# A nanobody against a MoaD/ThiS family protein

The nanobody covered a surface of its target, a MoaD/ThiS family protein, made of several strands, their adjoining loops and the C-terminal tail. Nonpolar side chains lay there among arginines, acidic residues and exposed backbone. Every structure described here was computed, and each effect on binding reflects how a prediction model judged the interface, with nothing measured.

Target sequence: MATQIVMDHSGDMRHHFDPTDAHASAEARRRFETLIAAGFTAAVRMRPGDVRRLTAFDPHADETVFFPRLVGG

Starting nanobody: QVQLVESGGGLVQAGGSLRLSCAASGSVSSILIVGWYRQAPGKERELVAAIDFVFGSIYYADSVKGRFTISRDNAKNTVYLQMNSLKPEDTAVYYCAAMTTTTFRLYWGQGTQVTVSS

Modelled complex:
């Protein structure tokens, strides 16, 4: 079970999917790409307190967080 | 666990300014991003501004760009929302929310009322 967490207007929306299911993974990839195209930043936890920005869908990520279009940094 | 306390809300005339504060305590070193949300009566909650503690990026909703500024004071674990050129449509309860790197879960403050009169 993997999760995509989207910080949107209502808070943190969670999308759970089975990464071994090809249809579920394709949907998760499409969501990733849609959010990146809309300007969201994606990140994964490498270890507690340590996150890395993603620019491409990682089918092996346990939890991926998306937060709104950010400038700078 | 992160606890958030908002302050600085109140009543102000249109064209005026207010500064909201969001003081964080608890596991503050795990904070990834702090956002200000607002909700007016009968409306859906919206994300107004956010500041990312890890990558240093800032977000503003189109409705507040050029009028609101989000900032942080690292020494005080406090995030500010400077609200200038306030309009009656900015009237809402403003909530501070923080997401942690440990759970990617938002923690919410209790909210502070901002009322802008014409």
């Amino acid at each position: 079970m993997a999760t995509q967490i989207v910080m949107d207007h209502s808070g943190d929306m969670r999308h759970h999917f089975d990464p071994t299911d090809a249809h579920a993974s394709a949907e998760a990839r499409r969501r990733f790409e849609t959010l990146i195209a809309a300007g969201f930043t994606a990140a994964v936890r490498m270890r507690p307190g340590d996150v890395r920005r993603l620019t491409a869908f990682d089918p092996h990520a346990d939890e991926t967080v998306f937060f709104p279009r950010l400038v700078g940094g | 666990q992160v606890q958030l306390v908002e302050s600085g809300g109140g009543l102000v005339q249109a064209g005026g300014s207010l500064r909201l504060s969001c003081a964080a305590s608890g596991s503050v070193s795990s904070i990834l991003i702090v956002g200000w949300y607002r909700q007016a009566p009968g409306k859906e909650r919206e994300l107004v501004a956010a500041i990312d503690f890890v990558f240093g990026s800032i977000y503003y909703a189109d409705s507040v760009k050029g009028r609101f500024t989000i900032s942080r004071d690292n020494a005080k674990n406090t995030v500010y929302l400077q609200m200038n050129s306030l309009k009656p449509e900015d009237t809402a309860v403003y909530y501070c929310a923080a997401m942690t790197t440990t759970t990617f879960r938002l923690y919410w403050g209790q909210g502070t009322q901002v009322t802008v009169s014409s």

Residues are numbered sequentially along each chain, without an antibody numbering scheme, and CDR1, CDR2 and CDR3 are the nanobody's binding loops. All edits were made in the binder. Each round was compared with the reference, the best design up to that point, which was at first the starting nanobody.

Round 1. Phe104 to Ile, in CDR3, was computed to be unfavorable. The phenylalanine had lain against target Ile5, Arg45, Val51, Glu63 and Val65. Isoleucine kept the backbone hydrogen bond to target Arg14 but no longer reached Val51 or Glu63, and neighboring binder Thr103 lost its own bond to that arginine. The smaller, branched side chain probably filled this broad site less well than a ring.

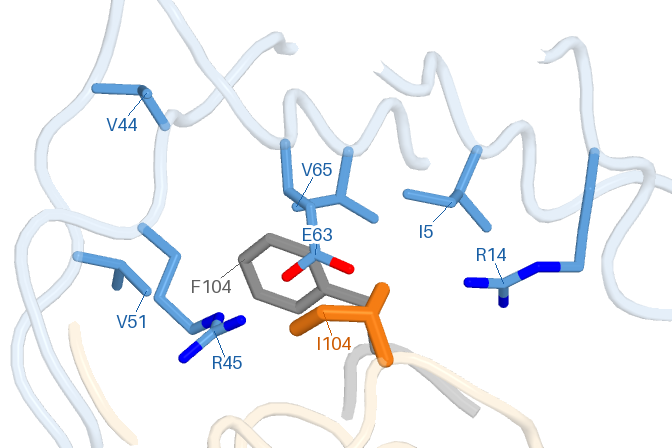
Phe104 to Ile among target Ile5, Arg45, Val51, Glu63 and Val65, with the old side chain gray, the new one orange and target residues blue. Dashes in these pictures mark polar contacts in a single prediction; the text goes by what most predictions agree on, which may be fewer bonds.

Round 2. With Asp52 to Tyr, in CDR2, computed binding went down. Both side chains touched target Phe67 and Leu70, so the ring found no new partner. Meanwhile binder Val54 and Phe55 came away from target Val51, and Phe55 also left target Ala43, suggesting that the bulky tyrosine displaced the loop.

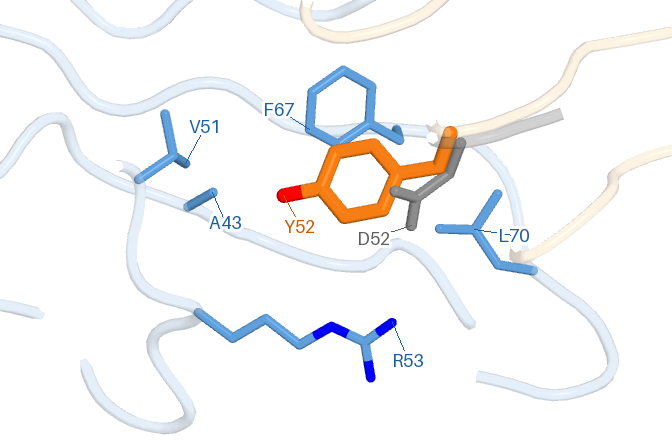
Asp52 to Tyr, with target Ala43, Val51, Phe67 and Leu70.

Round 3. The predicted effect of Leu106 to Glu, in CDR3, was negative. Like leucine, glutamate rested on target Gly11 and Asp12, and it added a hydrogen bond to the Asp12 backbone. However, it also placed one negative charge beside another, and binder framework residues Tyr37 and Arg45 lost their bonds to the same stretch of target. Repulsion plausibly outweighed the new bond.

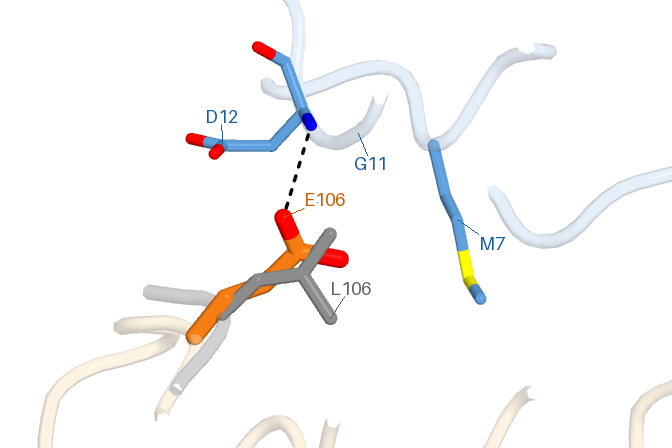
Leu106 to Glu beside target Met7, Gly11 and Asp12.

Round 4. Leu32 to Gln in CDR1, with Ala50 to Trp and Tyr59 to Phe in CDR2, was expected to hurt. Glutamine only grazed target Phe67, on which leucine had packed. Tryptophan reached target Phe67 and Pro68 from a previously idle position, while Phe59 kept target Pro68 but gave up Arg69 and Leu70. Binder Tyr37 and Leu47 also left target Met7. The cost could not be assigned to any one edit.

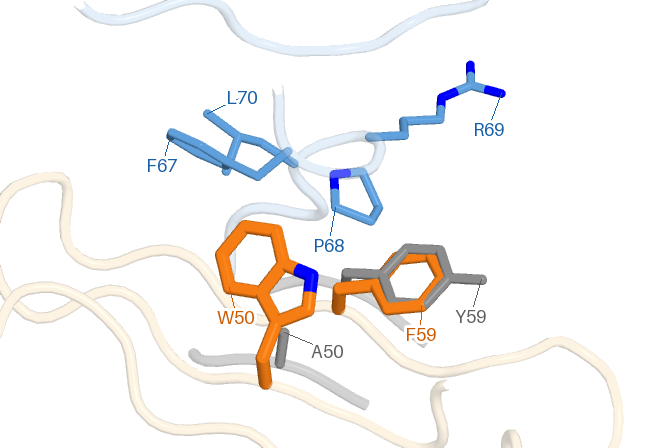
Tyr59 to Phe and Ala50 to Trp, with target Phe67, Pro68, Arg69 and Leu70.

Round 5. Tyr59 to Met left computed binding about level, and the reference stayed. Methionine retained the tyrosine's contacts with target Pro68 and Leu70, though not with Arg69. A long nonpolar chain could apparently stand in for the ring at the base of the target's tail.

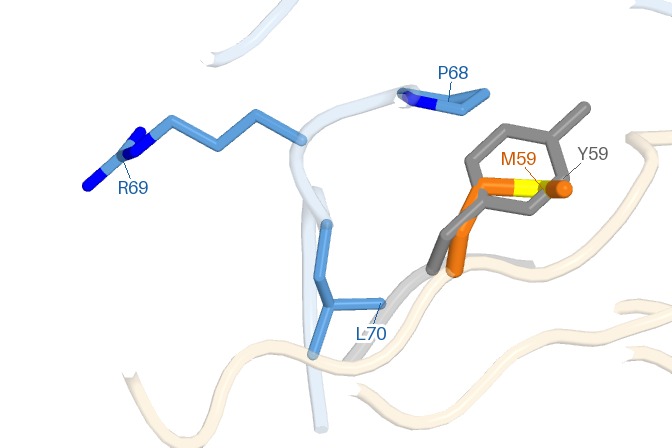
Tyr59 to Met beside target Pro68, Arg69 and Leu70.

Round 6. Leu32 to Asp made the nanobody far less likely to bind, by the model. No reliable arrangement of the complex emerged, so the new contacts could not be read. Leucine had lain on target Phe67, where a carboxylate would probably have shed water without finding a polar partner.

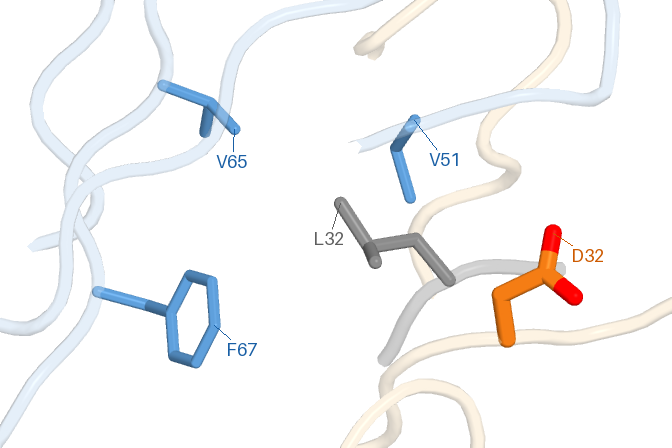
Leu32 to Asp, with target Val51, Val65 and Phe67.

Round 7. Thr102 to Gly, in CDR3, was computed to be roughly neutral and was not kept. The hydrogen bond to target Arg45 came from the binder's backbone and survived removal of the side chain, which likely explained the tolerance.

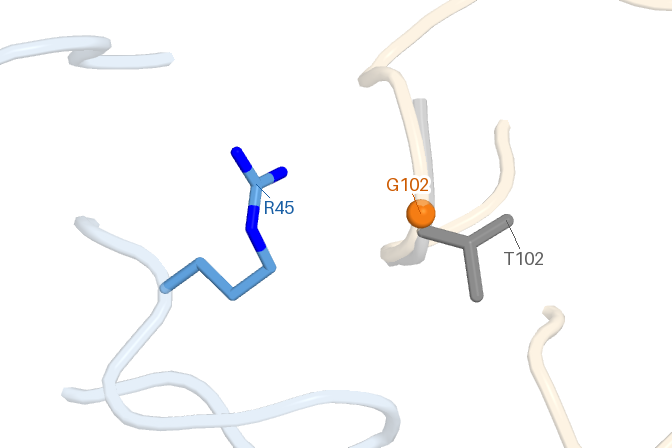
Thr102 to Gly beside target Arg45.

Round 8. Tyr59 to Trp had little predicted effect, leaving the reference in place. The larger ring covered target Pro68 and Arg69 but missed Leu70. As in rounds 5 and 7, binder Ser57 lost its hydrogen bond to the backbone of target Gly72 at no evident cost, so that bond seemed dispensable.

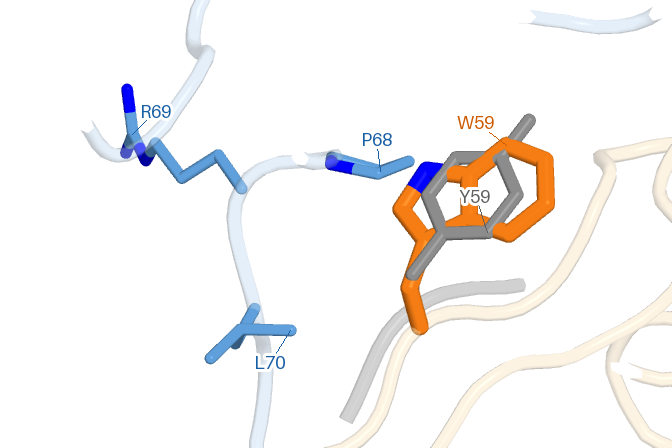
Tyr59 to Trp beside target Pro68, Arg69 and Leu70.

Round 9. Computed binding fell with Gly35 to Trp, in CDR1. Glycine had scarcely met target Met7, whereas tryptophan packed against it. But binder Ile33 and Leu47 lost their hold on that methionine, and binder Leu32 left target Phe67. Despite new backbone bonds elsewhere, the large ring seemed to have crowded out useful packing.

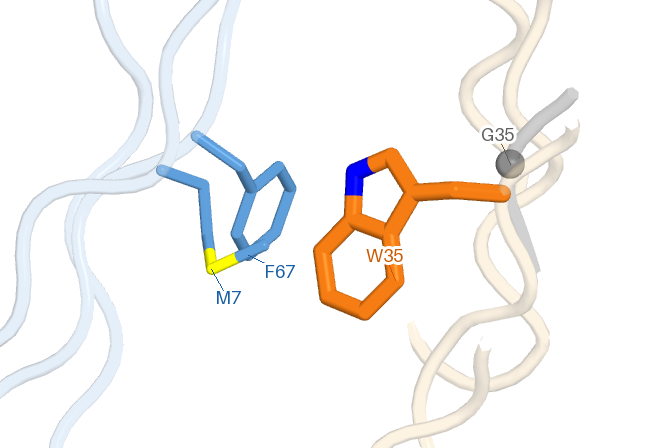
Gly35 to Trp, with target Met7 and Phe67.

Round 10. Asp52 to Ile, Tyr59 to Glu and Phe104 to Val were together computed to be strongly unfavorable. The model could not place the binder with confidence, leaving no contacts to compare. Shrinking residue 104 echoed round 1, and glutamate brought charge toward target Pro68 and Leu70, but the individual effects remained unknown.

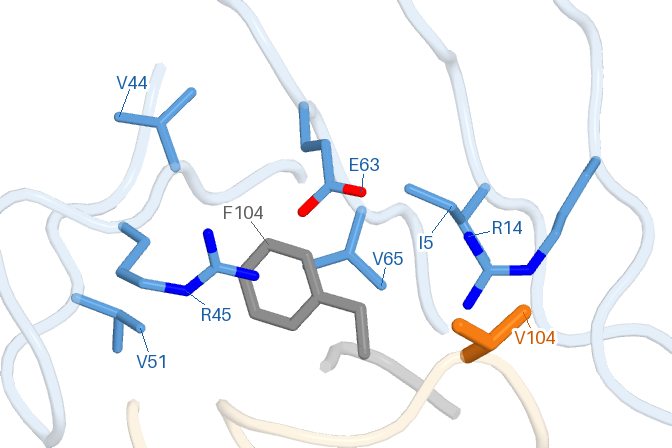
Phe104 to Val, laid onto the reference pose, with target Ile5, Arg14, Arg45, Val51, Glu63 and Val65.

Round 11. For Ile58 to Asn, in CDR2, the prediction was essentially unchanged, and the edit was dropped. Either residue paired with target Val71 through a hydrogen bond between backbones, an interaction that asks little of the side chain.

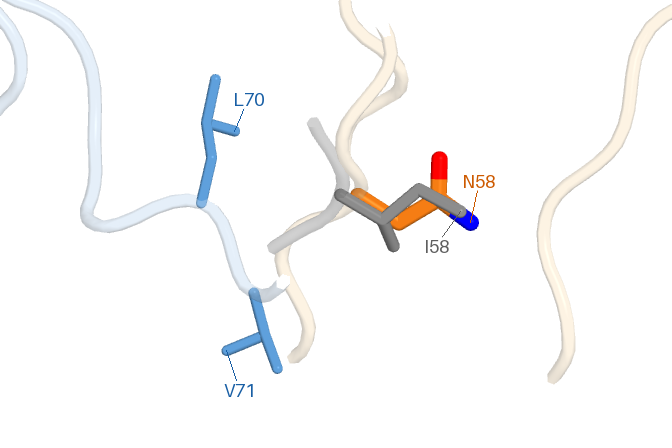
Ile58 to Asn beside target Leu70 and Val71.

Round 12. Thr101 to Ile, in CDR3, was computed to be favorable and gave a new reference. Isoleucine gave up the threonine's hydrogen bond to the backbone of target Gly49 but kept the binder's backbone bond to target Arg45. Its packing extended from target Gly49 and Val51 to Arg45 and Asp50, and binder Ile58 gained a backbone bond to target Leu70. In this setting, the added contact may have more than repaid the lost bond.

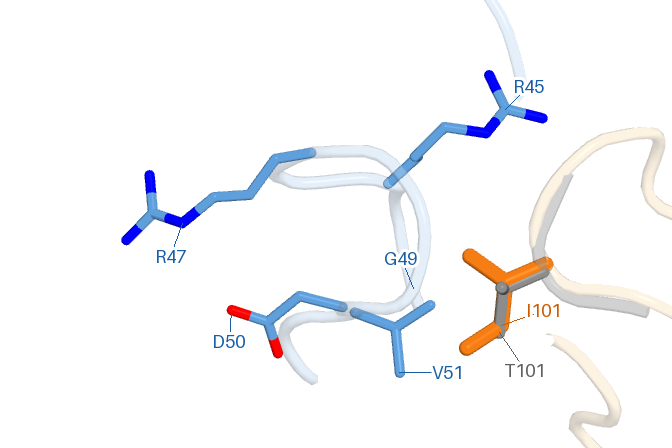
Thr101 to Ile among target Arg45, Arg47, Gly49, Asp50 and Val51.

Round 13. With Asp52 to Leu, computed binding went up, and this design became the reference. Aspartate had by then touched only target Phe67, whereas leucine packed on both Phe67 and Leu70. Binder Leu32 also reached target Val51, and binder Ser57 regained its contacts with the tail. Leucine probably suited this nonpolar patch because it removed a charge without the bulk of tyrosine.

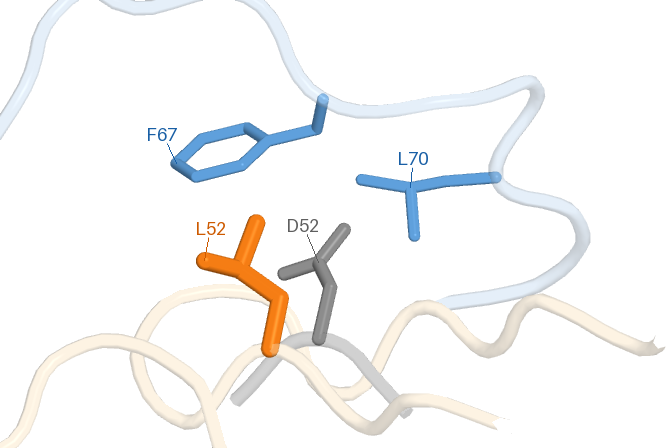
Asp52 to Leu beside target Phe67 and Leu70.

Round 14. The predicted effect of Leu32 to Phe, Ile101 to Ser and Thr102 to Asp was strongly negative. Phe32 touched target Val51 and Phe67, as leucine had. Serine traded the isoleucine's packing for a hydrogen bond to the backbone of target Gly49, and Asp102 kept the backbone bond to target Arg45. These modest changes did not account for so large a drop.

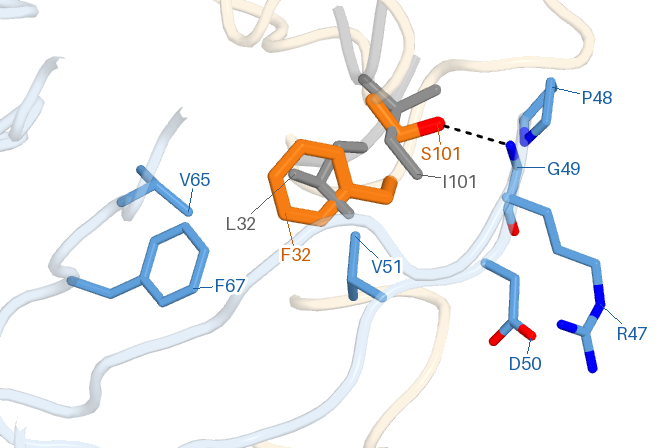
Ile101 to Ser and Leu32 to Phe, with target Gly49, Asp50, Val51, Val65 and Phe67.

Round 15. Leu32 to Phe alone was expected to hurt greatly. The ring stayed on target Val51 but lost the leucine's contact with target Phe67. Nonpolar character was apparently not enough here, and shape mattered too. This edit could by itself have explained round 14, even though the Phe67 contact had persisted there.

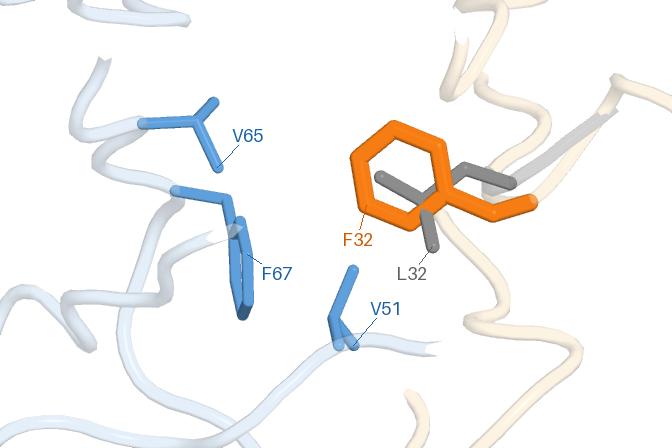
Leu32 to Phe, with target Val51, Val65 and Phe67.

Round 16. Computed binding dropped steeply with Phe55 to Leu in CDR2, plus Met99 to Gly and Ile101 to Ala in CDR3. No dependable model of the complex resulted. In the reference, Phe55 had covered target Val51 and Arg53, Met99 had met target Val65, and Ile101 had lain along the target's Gly49 loop. Trimming them all at once perhaps removed too much nonpolar surface.

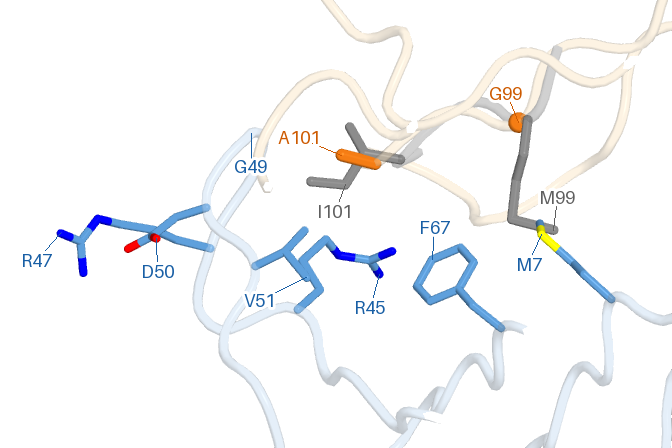
Ile101 to Ala and Met99 to Gly, with target Met7, Arg45, Gly49, Val51 and Phe67.

Round 17. After Tyr59 to Asn, the nanobody was less likely to bind, by the model. Tyrosine had rested on target Pro68, while asparagine touched target Arg69 instead, and binder Leu47 left target Met7. Since methionine and tryptophan had kept the proline contact and been tolerated, this position seemed to prefer a sizable, largely nonpolar side chain.

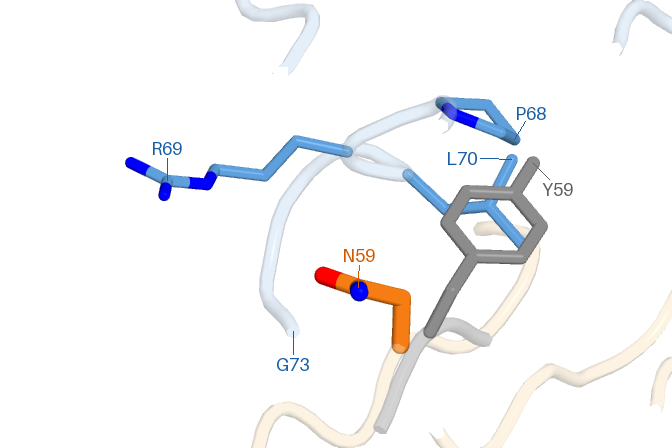
Tyr59 to Asn, with target Pro68, Arg69 and Leu70.

Round 18. Val28 to Ile in CDR1, with Ile58 to Thr and Ile101 to Ser, had a positive predicted effect, and all were carried into the reference. Residue 28 had no lasting target contact before or after, and Thr58 preserved the backbone pairing with target Val71. Serine again exchanged packing for a hydrogen bond to target Gly49, while binder Phe55 came away from target Val51 and Arg53. The contacts did not explain the gain, and no edit could be credited alone, but serine was evidently acceptable at 101.

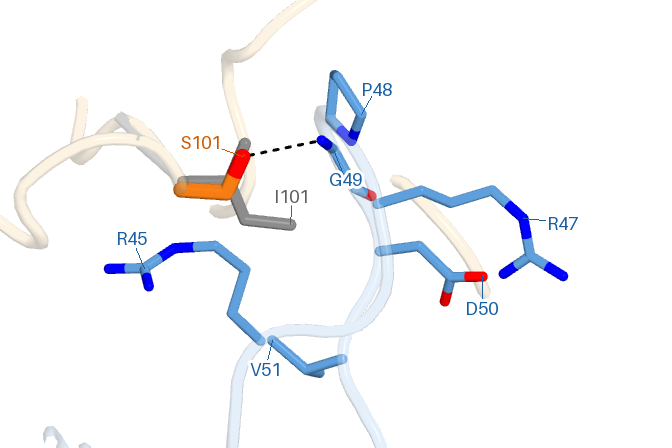
Ile101 to Ser among target Arg45, Gly49, Asp50 and Val51.

Round 19. Val54 to His in CDR2, Ser101 to Leu and Thr102 to Asp were jointly computed to be unfavorable. Valine had brushed target Gly49 and Asp50, whereas histidine made no steady contact. Leucine packed on those same residues but gave up the serine's bond to Gly49, and Asp102 kept the backbone bond to target Arg45. Binder Leu32 and Leu52 both left target Phe67, a plausible cause that could not be traced to one edit.

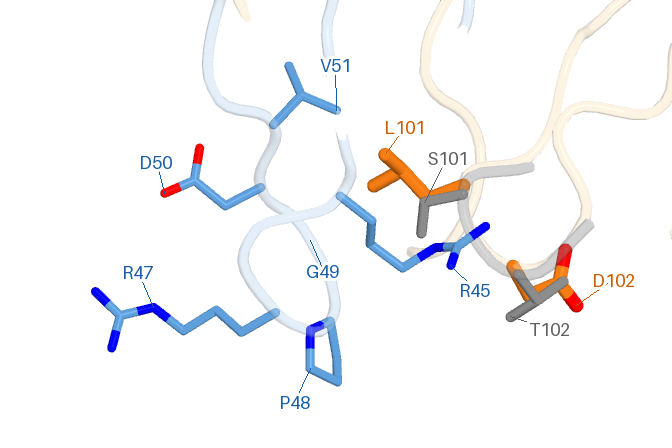
Ser101 to Leu and Thr102 to Asp, with target Arg45, Pro48, Gly49 and Asp50.

The best design overall was that of round 18. It differed from the start by Val28 to Ile, Asp52 to Leu, Ile58 to Thr and Thr101 to Ser. Its computed binding was far better than the starting nanobody's, and its interface was predicted with confidence.

Final nanobody: QVQLVESGGGLVQAGGSLRLSCAASGSISSILIVGWYRQAPGKERELVAAILFVFGSTYYADSVKGRFTISRDNAKNTVYLQMNSLKPEDTAVYYCAAMTSTTFRLYWGQGTQVTVSS

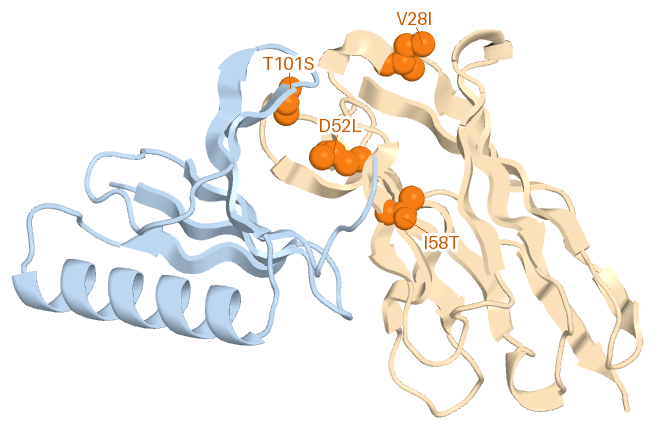
The final complex, with the target pale blue, the binder pale orange and side chains that differ from the start as orange spheres.

Against this target, the predictions favored moderately sized aliphatic side chains around target Phe67, notably leucine at binder positions 32 and 52. They also favored phenylalanine at binder 104 over target Ile5, Arg45, Glu63 and Val65, and a large, mostly nonpolar residue at binder 59 against target Pro68. Binder Ile33 and Leu47 covered target Met7, while Tyr37, Leu106 and Trp108 lined the target loop around Gly11.

Backbone hydrogen bonds tied CDR3 to target Arg14 and Arg45, and CDR2 to target Val71, leaving latitude in the side chains at binder 58 and 102. At binder 101, both a packing isoleucine and a hydrogen-bonding serine appeared in improved designs. The predictions disfavored the aromatic rings tried at binder 32, 35 and 52, a smaller residue at 104, a short polar one at 59, and negative charge facing target Phe67 or Asp12.